# A nanobody against 6-carboxy-5,6,7,8-tetrahydropterin synthase

The target was 6-carboxy-5,6,7,8-tetrahydropterin synthase: MYTVRKRLEISASHRLSLSYASKCENLHGHNWIVIVWCRSKQLNPDGMVVDFAHVKRMIQEKLDHKNLNEVLSFNPTAENIAKWICDQIPQCFKVMVQESENNIAWYEEDK

The starting nanobody, numbered sequentially along its chain: DVQLVESGGGLVQPGGSLRLSCAASESISSIIGMAWYRQGPGEQRELVAVILGEKLPTYADSVKGRFTISRDNAKNMVYLLMSNLRPEDTAVYYCNRKINGPWGQGTQVTVSS

Computed backbone of the complex, before any changes:
């Protein structure tokens, strides 16, 4: 089983729907750090689990320089974004999303 | 969860061709990666082909040059064009986003003389 990871960055804004009044309900922006982990028993003909240039391009085309509330259909918490990214890449099994220095979420598929 | 229905399988002689289809219950235009998997008799399910968006296909080494994955987001369809089929390609073929499921019934491909 081969395992690889890729770090990428996204510049995006969001706001959250919360059960209480909060400044997070106002549109605000972050420089998000995203790490994806992918695995496969087989390599492609180029010797890779997945082409990370393609993964980076497809994720960034959807999310980078966007308002996440406009391009995603759910409340864009770091946890929900992590799961959504993981669901987009067939070989992906784990995603880390860092919203800010100390606000980090992980999503990992069950084994 | 998106429901995916595979079709187009059948019995074919070695060297033959088939085109598998995968119909999605929801729009797939917002889904980055779609894939074909297969499971042979007594085998584990294996990844065959992946497409990211409409333009970025990748293939398992065992099918490179013989199989072509494509998708038509306007029709909510994913395809696998299989050519130069071999007995080793005999399997149930599944369309999915992830290896962990959920899985549909798949479509049986049998390559036999």
């Amino acid at each position: 089983m081969y395992t690889v990871r890729k770090r990428l960055e996204i510049s995006a804004s969001h706001r959250l729907s919360l059960s209480y009044a909060s400044k997070c309900e106002n549109l605000h922006g972050h420089n998000w750090i995203v790490i994806v982990w992918c695995r496969s028993k087989q390599l492609n003909p180029d010797g890779m689990v997945v082409d990370f240039a393609h993964v980076k391009r497809m994720i960034q085309e959807k999310l980078d320089h966007k308002n996440l509330n406009e391009v995603l259909s759910f409340n864009p918490t770091a946890e929900n974004i992590a799961k959504w990214i993981c669901d987009q890449i067939p070989q992906c099994f784990k995603v880390m999303v860092q919203e800010s220095e100390n606000n980090i979420a992980w999503y990992e598929e069950d084994k | 969860d998106v429901q995916l229905v595979e079709s187009g399988g059948g019995l074919v002689q070695p060297g033959g061709s088939l085109r598998l289809s995968c119909a999605a219950s929801e729009s797939i235009s917002s889904i980055i990666g779609m894939a074909w998997y297969r499971q042979g008799p007594g085998e584990q399910r294996e990844l065959v082909a992946v497409i990211l968006g409409e333009k970025l296909p990748t293939y398992a080494d065992s099918v490179k040059g013989r199989f072509t994955i494509s998708r038509d987001n306007a029709k909510n369809m994913v395809y696998l064009l299989m050519s130069n089929l071999r007995p080793e390609d005999t399997a149930v073929y599944y369309c999915n986003r992830k290896i962990n499921g959920p899985w549909g019934q798949g479509t049986q491909v049998t390559v036999s003389s």

Nothing was tested at the bench; all structures and effects on binding are a model's predictions.

## CDR2 and the start of CDR1

The first variant changed L to F at position 56, in CDR2, where leucine lay against the target's helical residues H54, R57 and M58. It was superior by the score and became the parent, the design on which further replacements were made. Phenylalanine kept the same partners, and its broad ring probably covered them more fully.

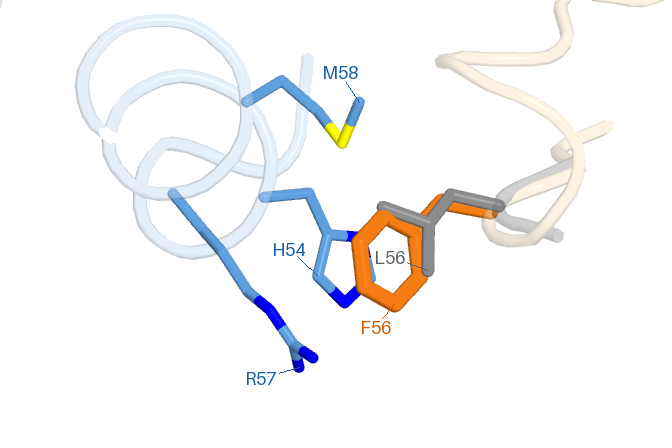
L to F at position 56 beside target H54, R57 and M58, with the old side chain gray, the new one orange and target residues blue. Throughout, dashed lines are the polar contacts of just the one model drawn; some don't hold up in repeat predictions, and the text doesn't count them.

Next came Y to H at position 59, where the CDR2 tyrosine only grazed target N44 and P45. This variant was expected to be a stronger binder and was carried forward. Histidine made equally faint contact, leaving the gain unexplained.

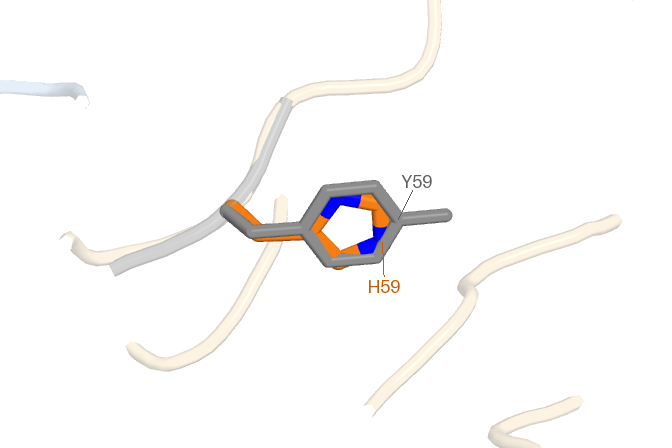
Y to H at position 59, with no target residue near enough to draw.

S to N at position 30 was paired with T to S at position 58. The CDR1 serine had brushed target K62, W84 and Q88, and the CDR2 threonine had brushed N44. The pair proved superior by the score, and both entered the parent. N30 hydrogen-bonded to target K62, while S58 remained peripheral. The binder's framework residue D61 also gained a backbone hydrogen bond with target L43 and rested on P45. Neither replacement could be credited alone.

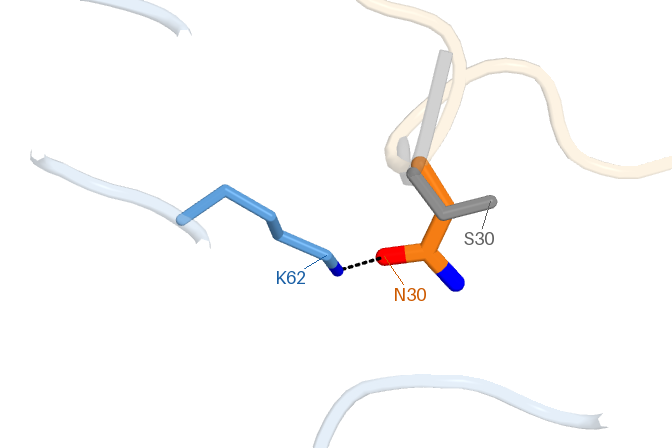
S to N at position 30, with target K62.

## CDR3 and the CDR1 contact with Q88

In CDR3, N to I at position 100 replaced an asparagine that hydrogen-bonded to target E109. The score was essentially unchanged, and the parent stayed. Isoleucine leaned against E109 instead, while binder I32 lost touch with target I59. The hydrogen bond was apparently dispensable.

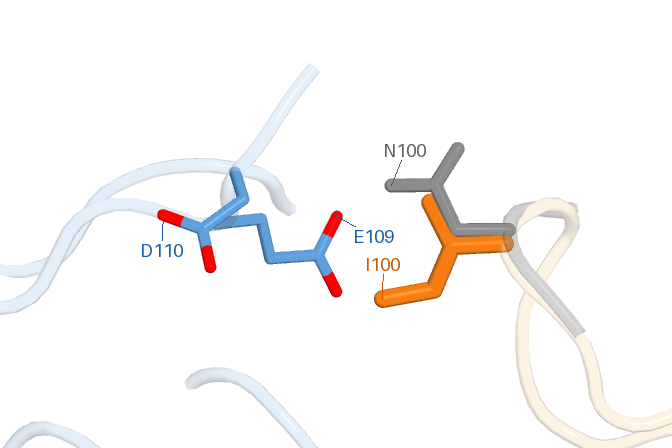
N to I at position 100, with target E109 and D110.

I to K at position 32 altered a CDR1 residue that nestled against target M58, I59 and Q88 and made a backbone hydrogen bond to Q88. The variant was expected to be a much weaker binder and was dropped. Lysine retained only the Q88 contacts, and binder N30, F56 and R97 lost their links to target K62, M58 and D87, respectively. A charge probably suited this hydrophobic patch poorly.

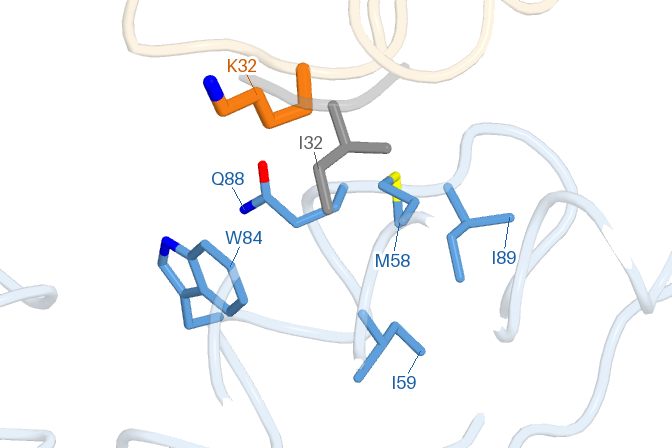
I to K at position 32, with target M58, I59 and Q88.

I to K at position 32 was then combined with K to T at position 98. The parent's CDR3 lysine hydrogen-bonded to the backbone of target C86, I89 and C92, lay on P90 and formed a salt bridge with E109. This variant was far inferior by the score, and the model could not place it reliably. Threonine lacks lysine's reach and charge, but the position 32 replacement was already costly alone, so threonine's share was unknown.

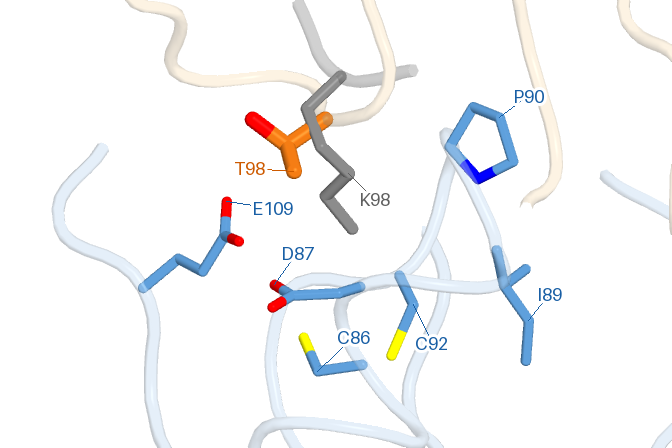
K to T at position 98, with target C86, I89, C92 and E109.

## The target's helical surface

F to R at position 56 exchanged the ring resting on target H54, R57 and M58. A much weaker binder was expected, so phenylalanine stayed. Arginine still touched H54 and M58 but brought its positive charge close to target R57, a likely source of repulsion. The salt bridge from binder K55 to target E61 vanished, as did the packing of binder D61 and K98 on target P45 and P90.

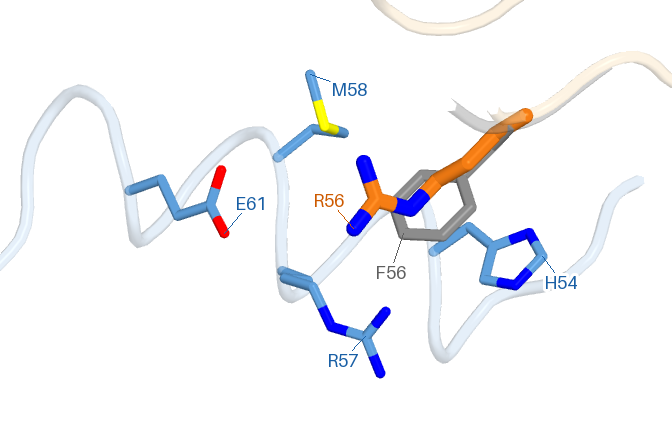
F to R at position 56, with target H54, R57, M58 and E61.

I to L at position 32 shifted the branch point of the side chain that met target M58, I59 and Q88. By the score, it was far inferior to the parent. Leucine held M58 and Q88 but missed I59, and binder K55 lost its salt bridge. Since the two residues share size and hydrophobicity, shape evidently mattered.

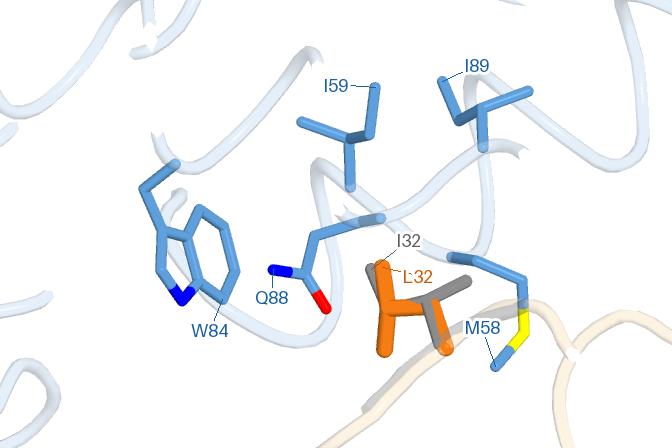
I to L at position 32, with target M58, I59 and Q88.

R to L at position 97 removed a CDR3 arginine that hydrogen-bonded to the backbone of target D87. The variant was expected to bind more weakly and was set aside. Leucine merely skimmed target P90. Its side chain cannot donate a hydrogen bond, which plausibly explained the cost.

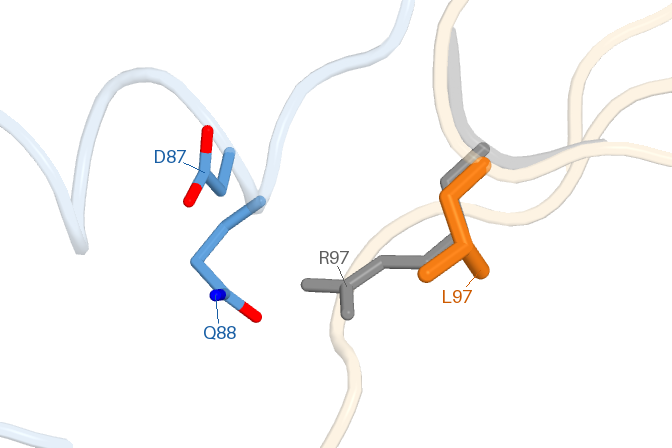
R to L at position 97, with target D87 and Q88.

G to R at position 33 came with R to K at position 97. The CDR1 glycine made a backbone-to-backbone hydrogen bond with target Q88, beside the arginine's bond to D87. Together they were far inferior by the score, and no dependable binding arrangement emerged. A bulky residue may have crowded the close backbone approach, or lysine may have substituted poorly for arginine; the effects could not be separated.

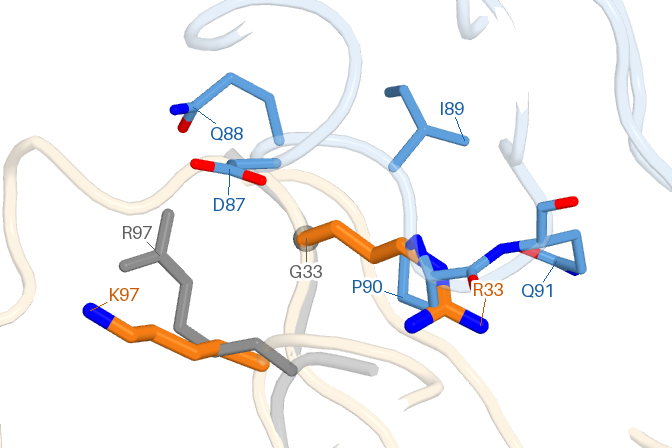
G to R at position 33 and R to K at position 97, overlaid on the parent's pose, with target D87, Q88 and P90.

I to Y at position 32 put an aromatic ring where isoleucine touched target M58, I59 and Q88. This design was expected to be a far weaker binder. Tyrosine kept M58 and Q88 and hydrogen-bonded to the backbone of target H54, but lost I59. Binder L52 came away from target H54 and V55, and N30 from K62. The ring probably disturbed its neighbours more than its new bond repaid.

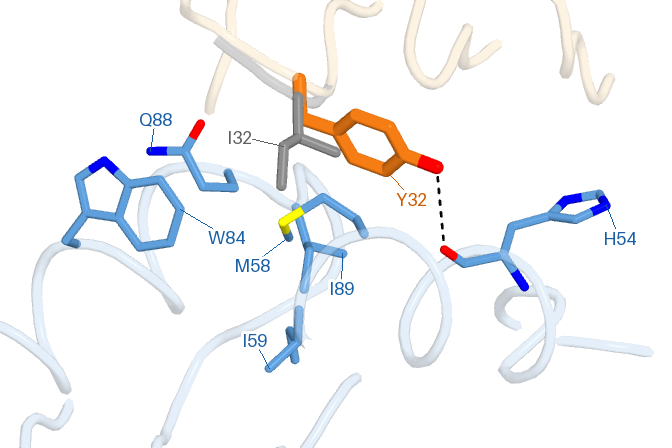
I to Y at position 32, with target H54, M58, I59 and Q88.

N to S at position 30 accompanied G to R at position 53. The asparagine bonded to target K62, and the CDR2 glycine lay just within reach of target M58. The result was greatly inferior by the score, with the nanobody's placement uncertain. Because the earlier serine-bearing designs had docked, crowding by arginine was the likelier cause, though it was not tested alone.

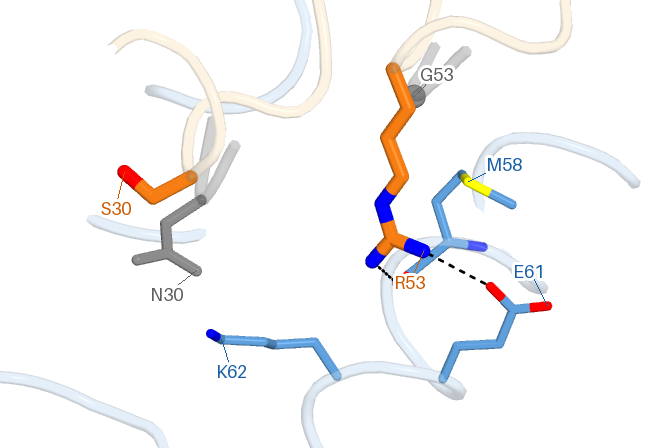
G to R at position 53 and N to S at position 30, with target M58, E61 and K62.

R to T at position 97 again changed the partner of target D87's backbone. It was inferior by the score. Threonine made no lasting target contact and was probably too short to bridge the gap. Elsewhere, binder S62 gained a hydrogen bond to target Q42, while binder D61 slipped off P45.

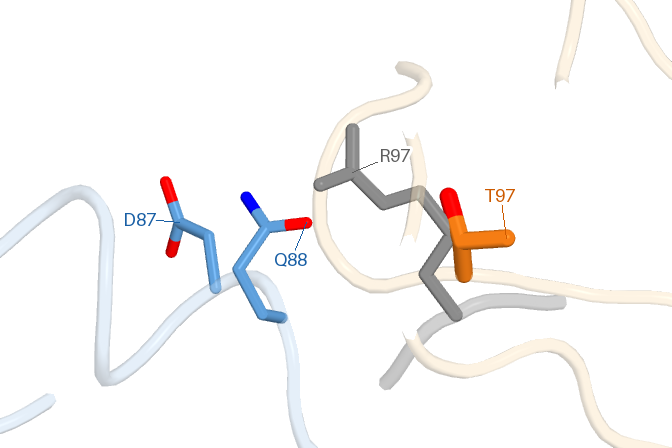
R to T at position 97, with target D87 and Q88.

I to V at position 32 was joined by H to Y at position 59. Isoleucine sat on target M58, I59 and Q88, while histidine lightly touched L43, N44 and P45. The expectation was a much weaker binder. Valine met target M58, K62 and Q88 but not I59, tyrosine stayed marginal, and binder D61 left P45. Valine may have underfilled the site, although the pair also undid an earlier gain.

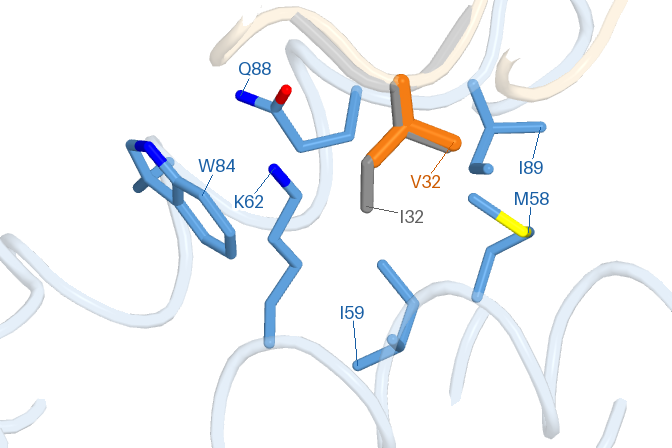
I to V at position 32, with target M58, I59, K62 and Q88.

L to I at position 52 reshaped a CDR2 side chain lying on target H54 and V55. The score placed it as far inferior. Isoleucine traded V55 for M58, while binder F56 lost M58, K55 lost its salt bridge and D61 lost P45. Branching nearer the backbone probably upset the packing of the loop.

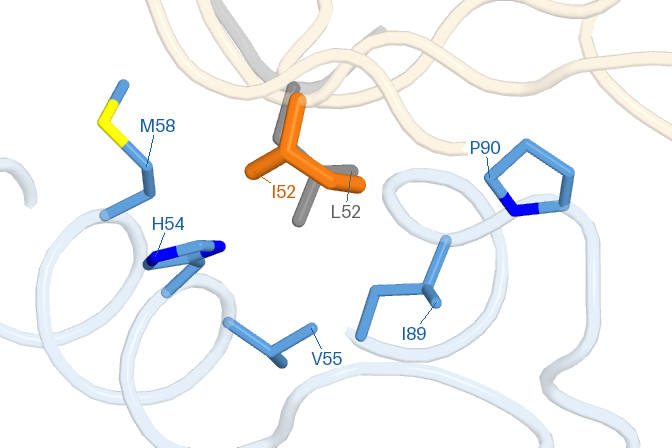
L to I at position 52, with target H54, V55 and M58.

## Around the target's N44 and P90 loops

S to H at position 58 enlarged a residue that scarcely reached target N44. This variant was expected to be a weaker binder than the parent. Histidine nevertheless hydrogen-bonded to target N44 and the backbone of V49, and pressed against N44 and the target's V50. Those contacts did not explain the decline, though burying polar groups can cost more than new bonds return.

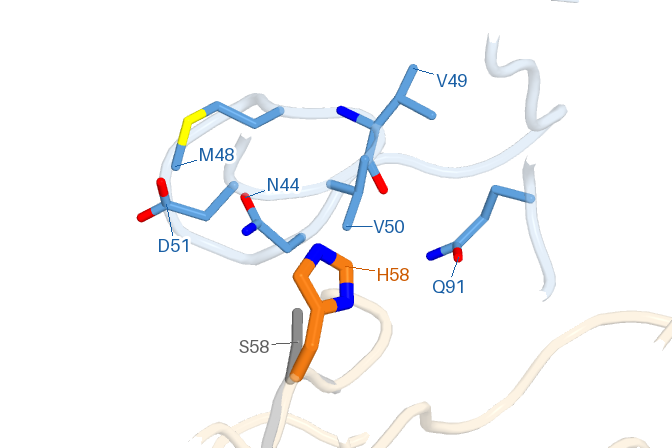
S to H at position 58, with target N44, V49 and V50.

A to L at position 35 was made with V to E at position 50, in CDR1 and CDR2 respectively. Both original side chains rested on target P90. The combination was inferior by the score. Leucine kept P90, whereas glutamate left it to hydrogen-bond with target Q91. The backbone bond with target Q88 shifted from binder G33 to I32, and binder Q44 lost its bond to target K41. Added bulk, added charge or both may have nudged the nanobody out of register.

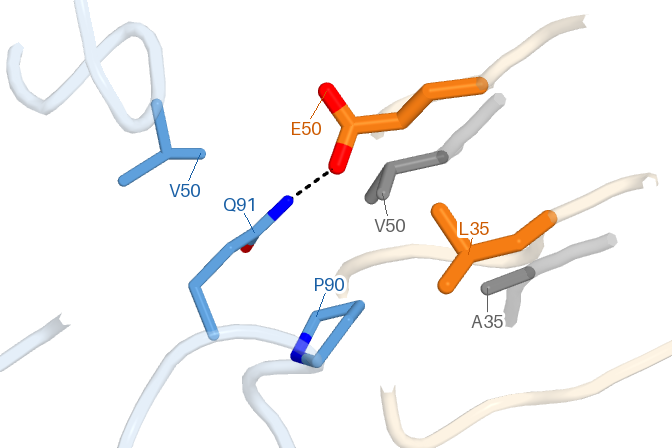
V to E at position 50 and A to L at position 35, with target V50, P90 and Q91.

N to S at position 30 and H to Y at position 59 restored the starting residues where the parent bonded to target K62 and skirted L43, N44 and P45. A weaker binder was expected, and the parent was retained. Serine lost the K62 bond, tyrosine remained peripheral, and binder D61 lost both L43 and P45. This agreed with the earlier gains without apportioning them.

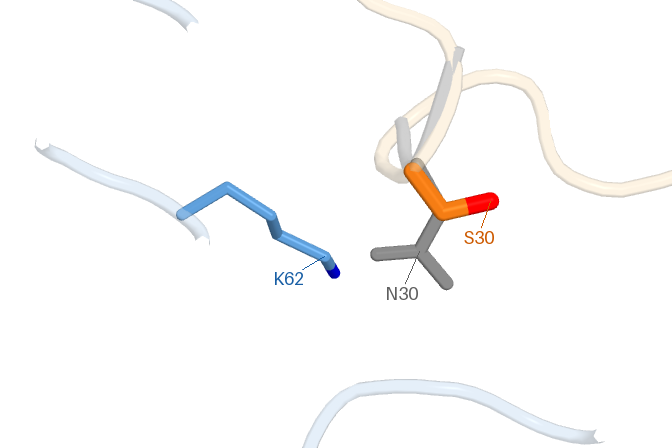
N to S at position 30, with target K62.

## The whole interface

The best design carried N30, F56, S58 and H59. It was far superior to the start by the score, and its interface was predicted with confidence.

Its sequence was: DVQLVESGGGLVQPGGSLRLSCAASESISNIIGMAWYRQGPGEQRELVAVILGEKFPSHADSVKGRFTISRDNAKNMVYLLMSNLRPEDTAVYYCNRKINGPWGQGTQVTVSS

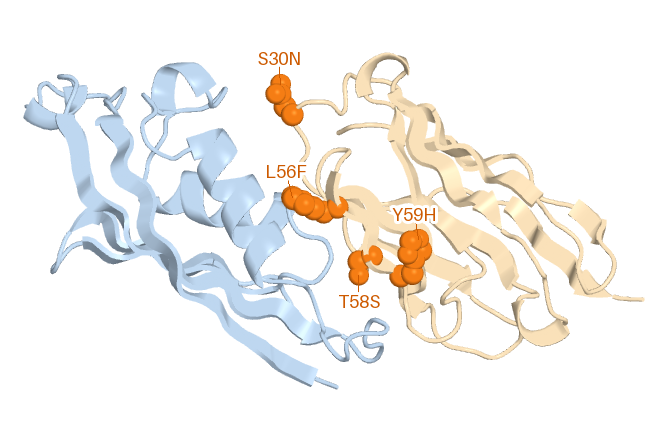
The final complex, with the target pale blue, the binder pale orange and side chains differing from the start as orange spheres.

The predictions favored closely fitted hydrophobic residues against the target's H54 to I59 stretch: isoleucine at binder position 32, leucine at 52 and phenylalanine at 56. Around target C86 to C92, they favored arginine at 97 for its reach to the backbone. The modelled contacts also supported keeping K98, G33 and the small nonpolar A35 and V50, although these were never changed singly. At the edges, the preferred binder residues were H59 and the pairing of N30 with S58, while position 100 tolerated isoleucine.

The predictions argued against a positive charge at position 56 beside target R57, against charge or altered shape at 32, and against extra bulk at 58 and possibly at glycines 33 and 53. Even swaps between leucine and isoleucine were predicted to be very costly, and new hydrogen bonds did not make up for disturbed packing.